Biochemist: Our target is thiamine-phosphate synthase from Chloroflexota: MNIEMMNNPILCLVTNGKRTSGRDLGFIVNEAISGGVNMIQFRDKDATEPEKLKMARNLRELAKDRAAFIVNGDVDLAKEIGADGIHFPERQIFDGPIDNLKENFLIGKSVHSFESAAKATSEGMNYLMIGTIFPSASHPNGPVSGTGIIEESHRNIPIPIIGIGGITEANCLQVMKAGAAGIAVIGAISEADSPKRAAHDILEALESSKV

The starting design is a 73-residue minibinder: MLKEFAKNHPPNQLLIAQIFLIRLKKLVKKDGKGVKEAAKDLRELVKEMLDEKEKEKFLKKIDKLVEEWKKKQ

Predicted starting complex, target first:
């Protein structure tokens, strides 16, 4: 286990095979981890099952003892590759006892309101991902919550919260001050000229709340 | 008193502790090397960084896992 992970805020990269600026996803993930990413959420909506399995195995090995490796949505994949956790999209229904999954996996869920955050907590989630916090390229005209939803949830919900959506080096400190355990990004790292430098700069901004 | 809601530890440390507990459990199941070192590191994090309620819960789970590992030796 890497003790340095214990002292850092959570910096999560959510993967997107189409948002790499034409580069290999393994390169992106390796550089991101080298820059300070300590959690990878593997998300691939477009790959065939064999392609997804091959990629997930490769990225899992890259992350191994450097970062937590979480699989988005695909419970069978998470079991097959021995992921650290499973993250459920907000609209995904898991048809089975969550306690059985928690024996071997950290379980998280995406939510967008205090009510859905409270419900996911009562269902036994270990952590929540709350978004969209700021305007983002993924949802340029969609609703944004601001940091207030994180503040309310942190005050009232006993499990860790990760903020997602529109978070950058310039605004990530606000998310931490609201009580988040960390943040998640996609393009801010995966589409940067240097994913390593982008991750480093975000991590330094996150850590400035400690001063 | 708002201590219970404000928590006396950074919220990222609870999540990190949960990840390391899952990894420790998997290490014990594999009868892997480094169980004692991993357990020691996790106990130190838990004792230093988590509030009394979470600390007690984690220490009990860590003790159980280490005892399970010892029985396999």

How does it sit?

Structural biologist: Its second helix lays Leu15, Ile16 and Ile19 across a hydrophobic patch that includes target Ile10, Ala68 and Leu106. Binder Arg23 forms a salt bridge with target Asp84, and the third helix meets the target's N-terminus. All structures and outcomes here are computed, not measured.

Biochemist: What's the binding verdict on Asn12→Arg in the binder?

Structural biologist: Indifferent: no real change is predicted. Like asparagine, arginine hydrogen-bonds to the backbone of target Asn8 and rests against Pro9 and Ala181, so the added charge seems to offer little. The starting design remains our baseline.

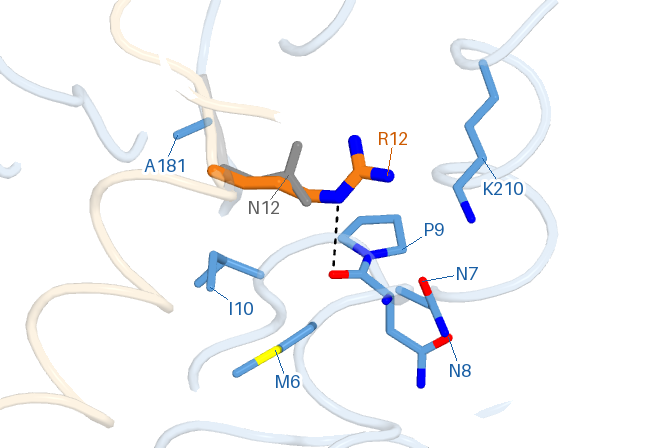
Asn12→Arg near target Asn8, Pro9 and Ala181, with the old side chain gray, the new one orange and target residues blue. Dashes in these pictures mark polar contacts in a single prediction; the text follows the consensus of the predictions, so the two can differ.

Biochemist: How would you classify Ile22→Glu/Arg23→His: enhancing, neutral or detrimental?

Structural biologist: Strongly detrimental to predicted affinity, with no reliable bound arrangement. In the baseline, Ile22 lies against target Asn104 and Phe105, while Arg23 reaches Asp84 and the backbone of Lys64 and Ala67. Glutamate puts charge at a packing site and histidine is shorter and mostly neutral, so either could be responsible.

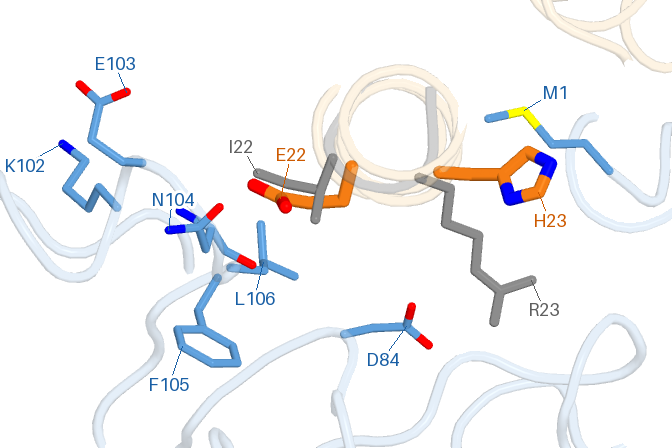
Ile22→Glu/Arg23→His overlaid on the earlier pose, near target Asp84, Asn104 and Phe105.

Biochemist: Is binding lower or higher after Leu15→Phe/Lys25→His?

Structural biologist: Much lower, by prediction, and the mutant cannot be placed confidently. Leu15 normally nestles among target Ile10, Leu106, Tyr127, Pro160 and Ile162, where a ring may be too bulky. Histidine may also lose Lys25's hydrogen bond to the target's Glu103 backbone; the effects cannot be separated.

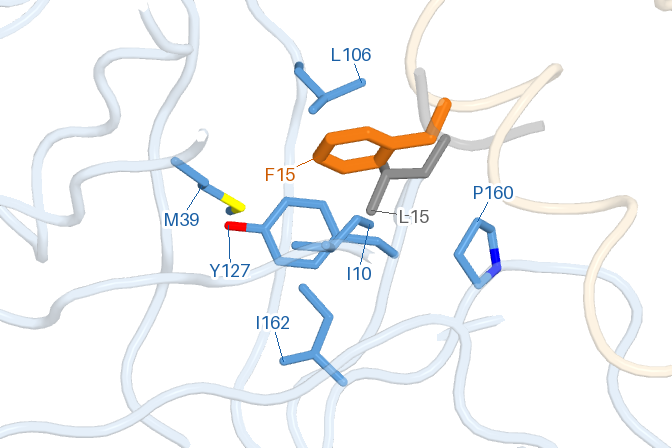
Leu15→Phe among target Ile10, Leu106, Tyr127 and Pro160.

Biochemist: What's the verdict on Arg23→Leu alone?

Structural biologist: Unfavorable: far weaker predicted binding, without a trustworthy pose. Leucine can neither pair with target Asp84 nor donate side-chain hydrogen bonds, which suggests that arginine's polar tip matters.

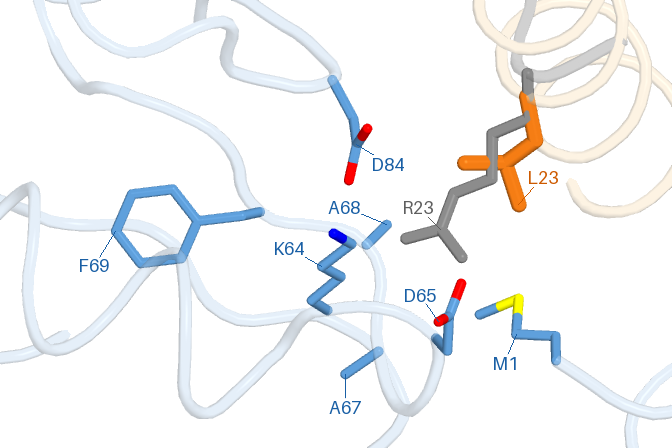
Arg23→Leu near target Lys64, Ala67 and Asp84.

Biochemist: How does Lys in place of Leu27 classify?

Structural biologist: Leu27→Lys is predicted to be neutral and is not kept. Neither side chain at this second-helix position steadily touches the target. Binder Arg23 loses its hydrogen bonds to the target backbone but also its proximity to positively charged Arg60, perhaps an even trade.

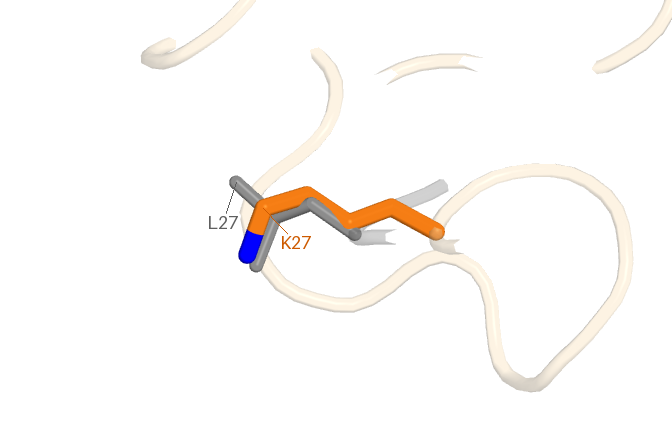
Leu27→Lys, with no target residue close enough to draw.

Biochemist: Does binding go down or up with Arg23→Ala?

Structural biologist: Far down in the prediction, with no dependable placement. A methyl group cannot span the gap to target Asp84 or complement its charge, so the lost salt bridge is a plausible cause.

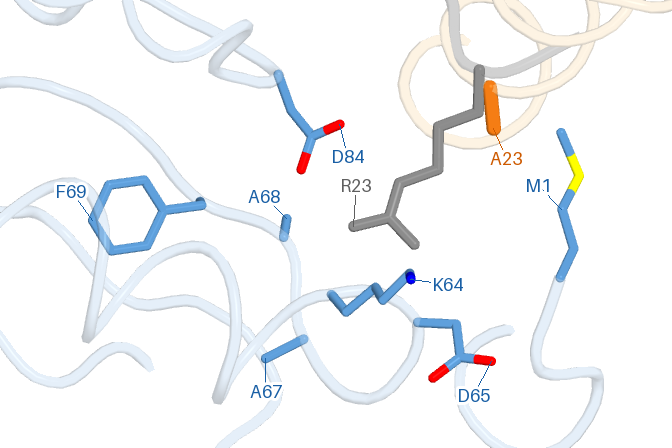
Arg23→Ala overlaid on the earlier pose, near target Lys64, Asp65 and Asp84.

Biochemist: And the verdict on Pro11→Leu?

Structural biologist: Favorable: stronger predicted binding. At the start of the second helix, proline contacts target Ala181, whereas leucine lightly brushes a wider surface that includes Pro158, Ile159 and Pro160. Binder Phe5 also gains packing against target Pro9 and Met176, so the benefit may be partly indirect. This mutant becomes the baseline.

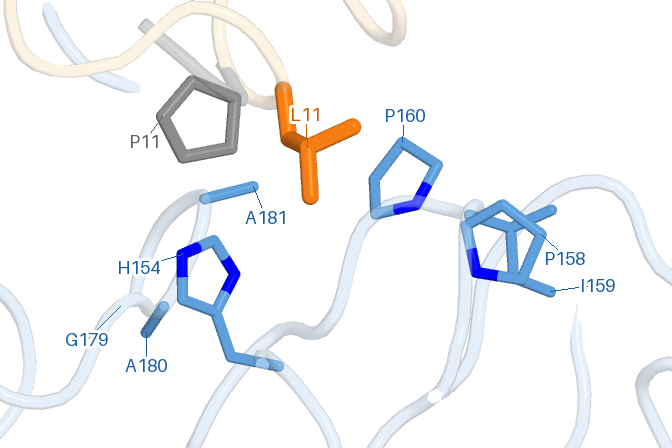
Pro11→Leu beside target Pro158, Ile159, Pro160 and Ala181.

Biochemist: Is Asn12→Leu/Ile19→Phe enhancing, neutral or detrimental?

Structural biologist: Enhancing, as modelled. Position 12 gives up a hydrogen bond to the target's Ala181 backbone and now sits against Ile10 and Ala181. Phe19 keeps isoleucine's contacts with target Met5 and Ala68 and adds Met6, Asp84 and Leu106. Fuller coverage of this largely nonpolar surface probably helps, though neither substitution can be credited alone. Both carry forward.

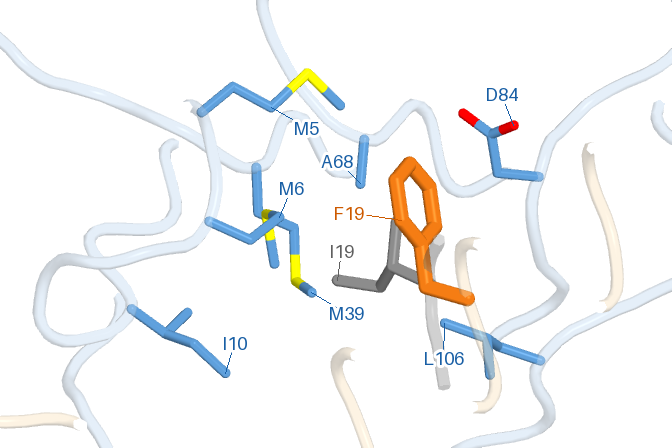
Ile19→Phe among target Met5, Met6, Ala68, Asp84 and Leu106.

Biochemist: On this baseline, is binding lower or higher after Leu27→Lys?

Structural biologist: Neither; it is predicted to be essentially the same. Position 27 still has no lasting target contact, and binder Ala38 loses touch with target Met1 at no evident cost. Leucine stays.

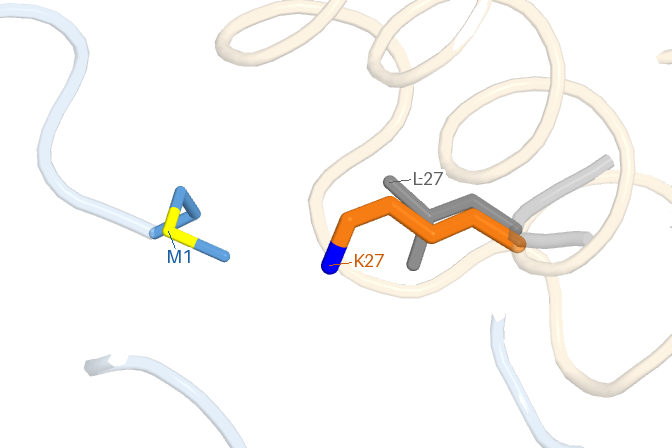
Leu27→Lys with target Met1 nearby.

Biochemist: What's the verdict on Leu42→Val?

Structural biologist: Favorable: binding is expected to strengthen. In the third helix, leucine has no consistent target contact, and valine only grazes target Met1 and Ile3. Elsewhere, binder Lys3 gains a hydrogen bond to target Asn8, binder Asp41 gains one to the target's Met1 backbone, and binder Phe20 meets target Met5. The smaller residue may let its neighbors settle better. Val42 joins the baseline.

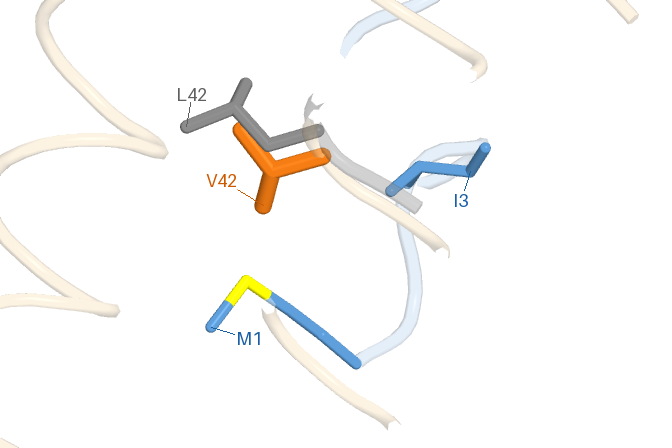
Leu42→Val near target Met1 and Ile3.

Biochemist: How would you class His9→Ser?

Structural biologist: Strongly detrimental to computed affinity. From a binder loop, histidine hydrogen-bonds to the backbone of target Gly179 and leans on Ala181. Serine keeps neither contact, probably because it is too short.

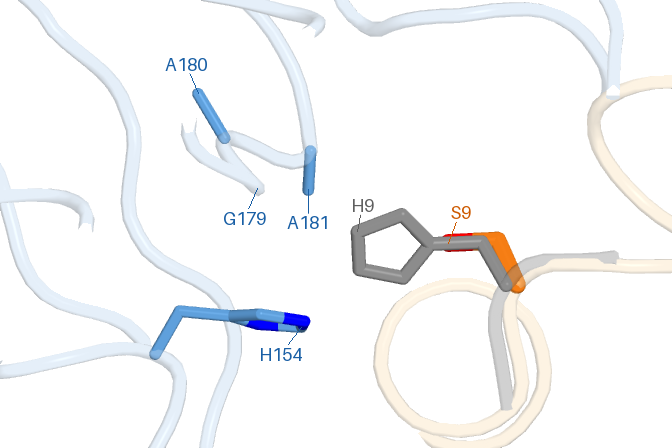
His9→Ser near target Gly179 and Ala181.

Biochemist: Is binding lower or higher with Gln18→Arg/Phe20→Met?

Structural biologist: Predicted binding is far lower, and the pose is uncertain. In the baseline, Gln18 rests on target Leu106 and Phe20 gathers the target's N-terminal residues, including Met1, Ile3 and Met6. Arginine adds length and charge, while methionine removes a broad aromatic face; either might hurt.

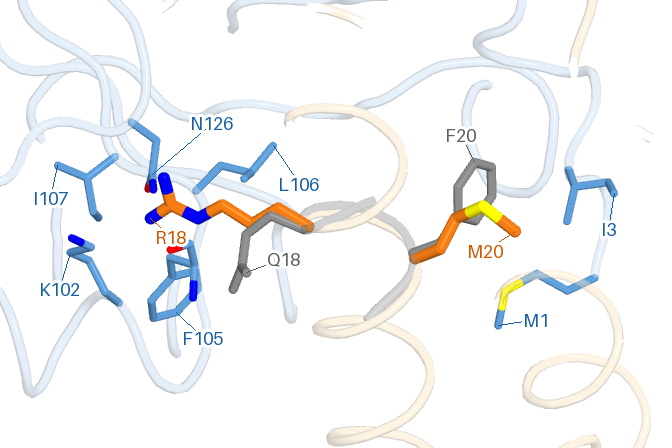
Gln18→Arg/Phe20→Met overlaid on the earlier pose, near target Met1, Ile3, Lys102 and Leu106.

Biochemist: Your verdict on Arg23→Ile?

Structural biologist: Unfavorable: much weaker modelled binding. Isoleucine still touches target Met1, but loses the baseline's salt bridges to Asp65 and Asp84 and its hydrogen bond to the Lys64 backbone. Binder Lys26 picks up target Asp84, yet also approaches Arg60, and apparently cannot compensate.

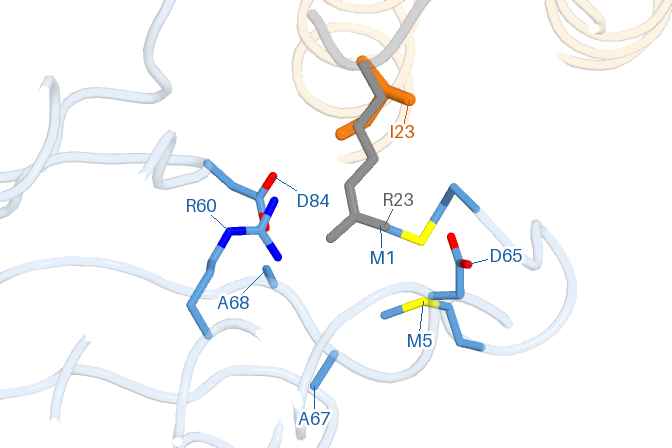
Arg23→Ile near target Met1, Arg60, Asp65 and Asp84.

Biochemist: Which class does Gln18→Tyr fall into?

Structural biologist: Detrimental, with a large predicted loss. Glutamine packs against target Leu106, which tyrosine only skims. Binder Lys3, Arg23 and Asp41 also lose hydrogen bonds to the target, so the ring may disturb the overall seating.

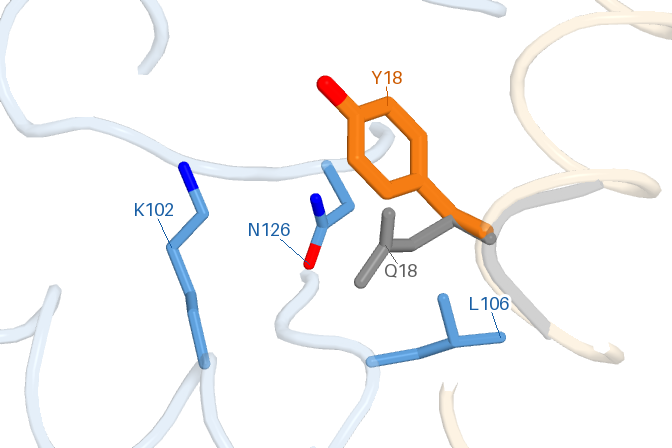
Gln18→Tyr near target Lys102, Leu106 and Asn126.

Biochemist: Is binding lower or higher after Leu45→Met?

Structural biologist: Much lower in the prediction. Both side chains contact target Ile3 from the third helix, so local contacts don't explain it. The binder's N-terminus does lose hydrogen bonds to target Asn7 and Asn8, but the connection is unclear.

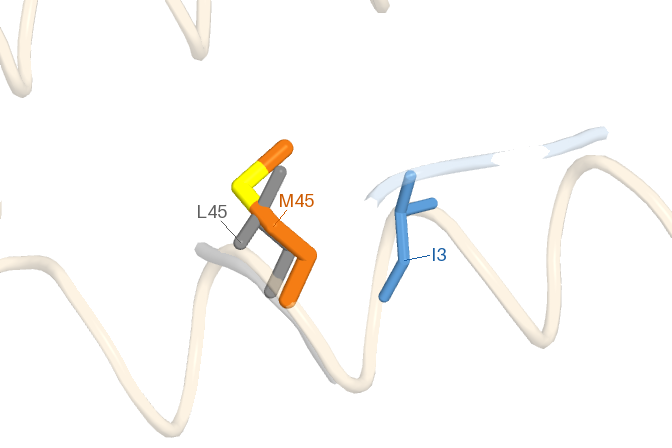
Leu45→Met beside target Ile3.

Biochemist: Which design comes out best overall?

Structural biologist: The one carrying Pro11→Leu/Asn12→Leu/Ile19→Phe/Leu42→Val. It has a confidently modelled interface and is predicted to bind far better than the start. Its sequence is: MLKEFAKNHPLLQLLIAQFFLIRLKKLVKKDGKGVKEAAKDVRELVKEMLDEKEKEKFLKKIDKLVEEWKKKQ

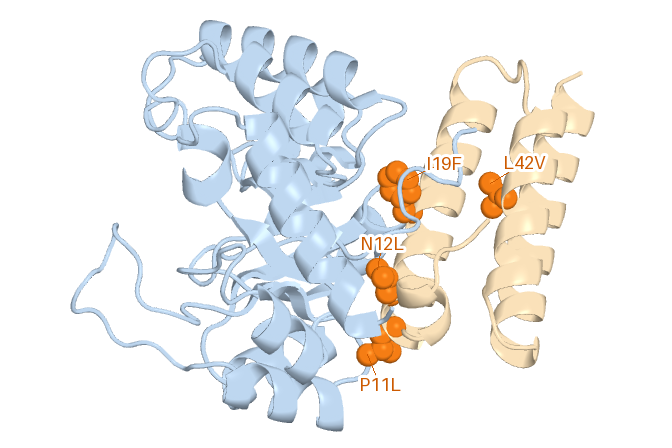
The final complex, with the target pale blue, the binder pale orange and side chains that differ from the start as orange spheres.

Biochemist: So what does this target want from a binder?

Structural biologist: The predictions favor a hydrophobic face on the second helix. Leu11 meets the target's Pro158 to Pro160 loop, Leu15 sits by target Leu106 and Tyr127, and Phe20 covers the target's N-terminus. Leu12 and Phe19, favored as a pair, extend that face, and the smaller valine is preferred at position 42.

They also favor well-placed polar residues: Arg23 reaching target Asp65 and Asp84, His9 reaching the target's Gly179 backbone, and Gln18 against target Leu106. They argue against nonpolar replacements at 23, serine at 9, tyrosine at 18 and methionine for Leu45. Changes at 15, 20, 22 and 25 fare badly too, but only paired substitutions speak to those. Adding positive charge at 12 or 27 brings no predicted gain.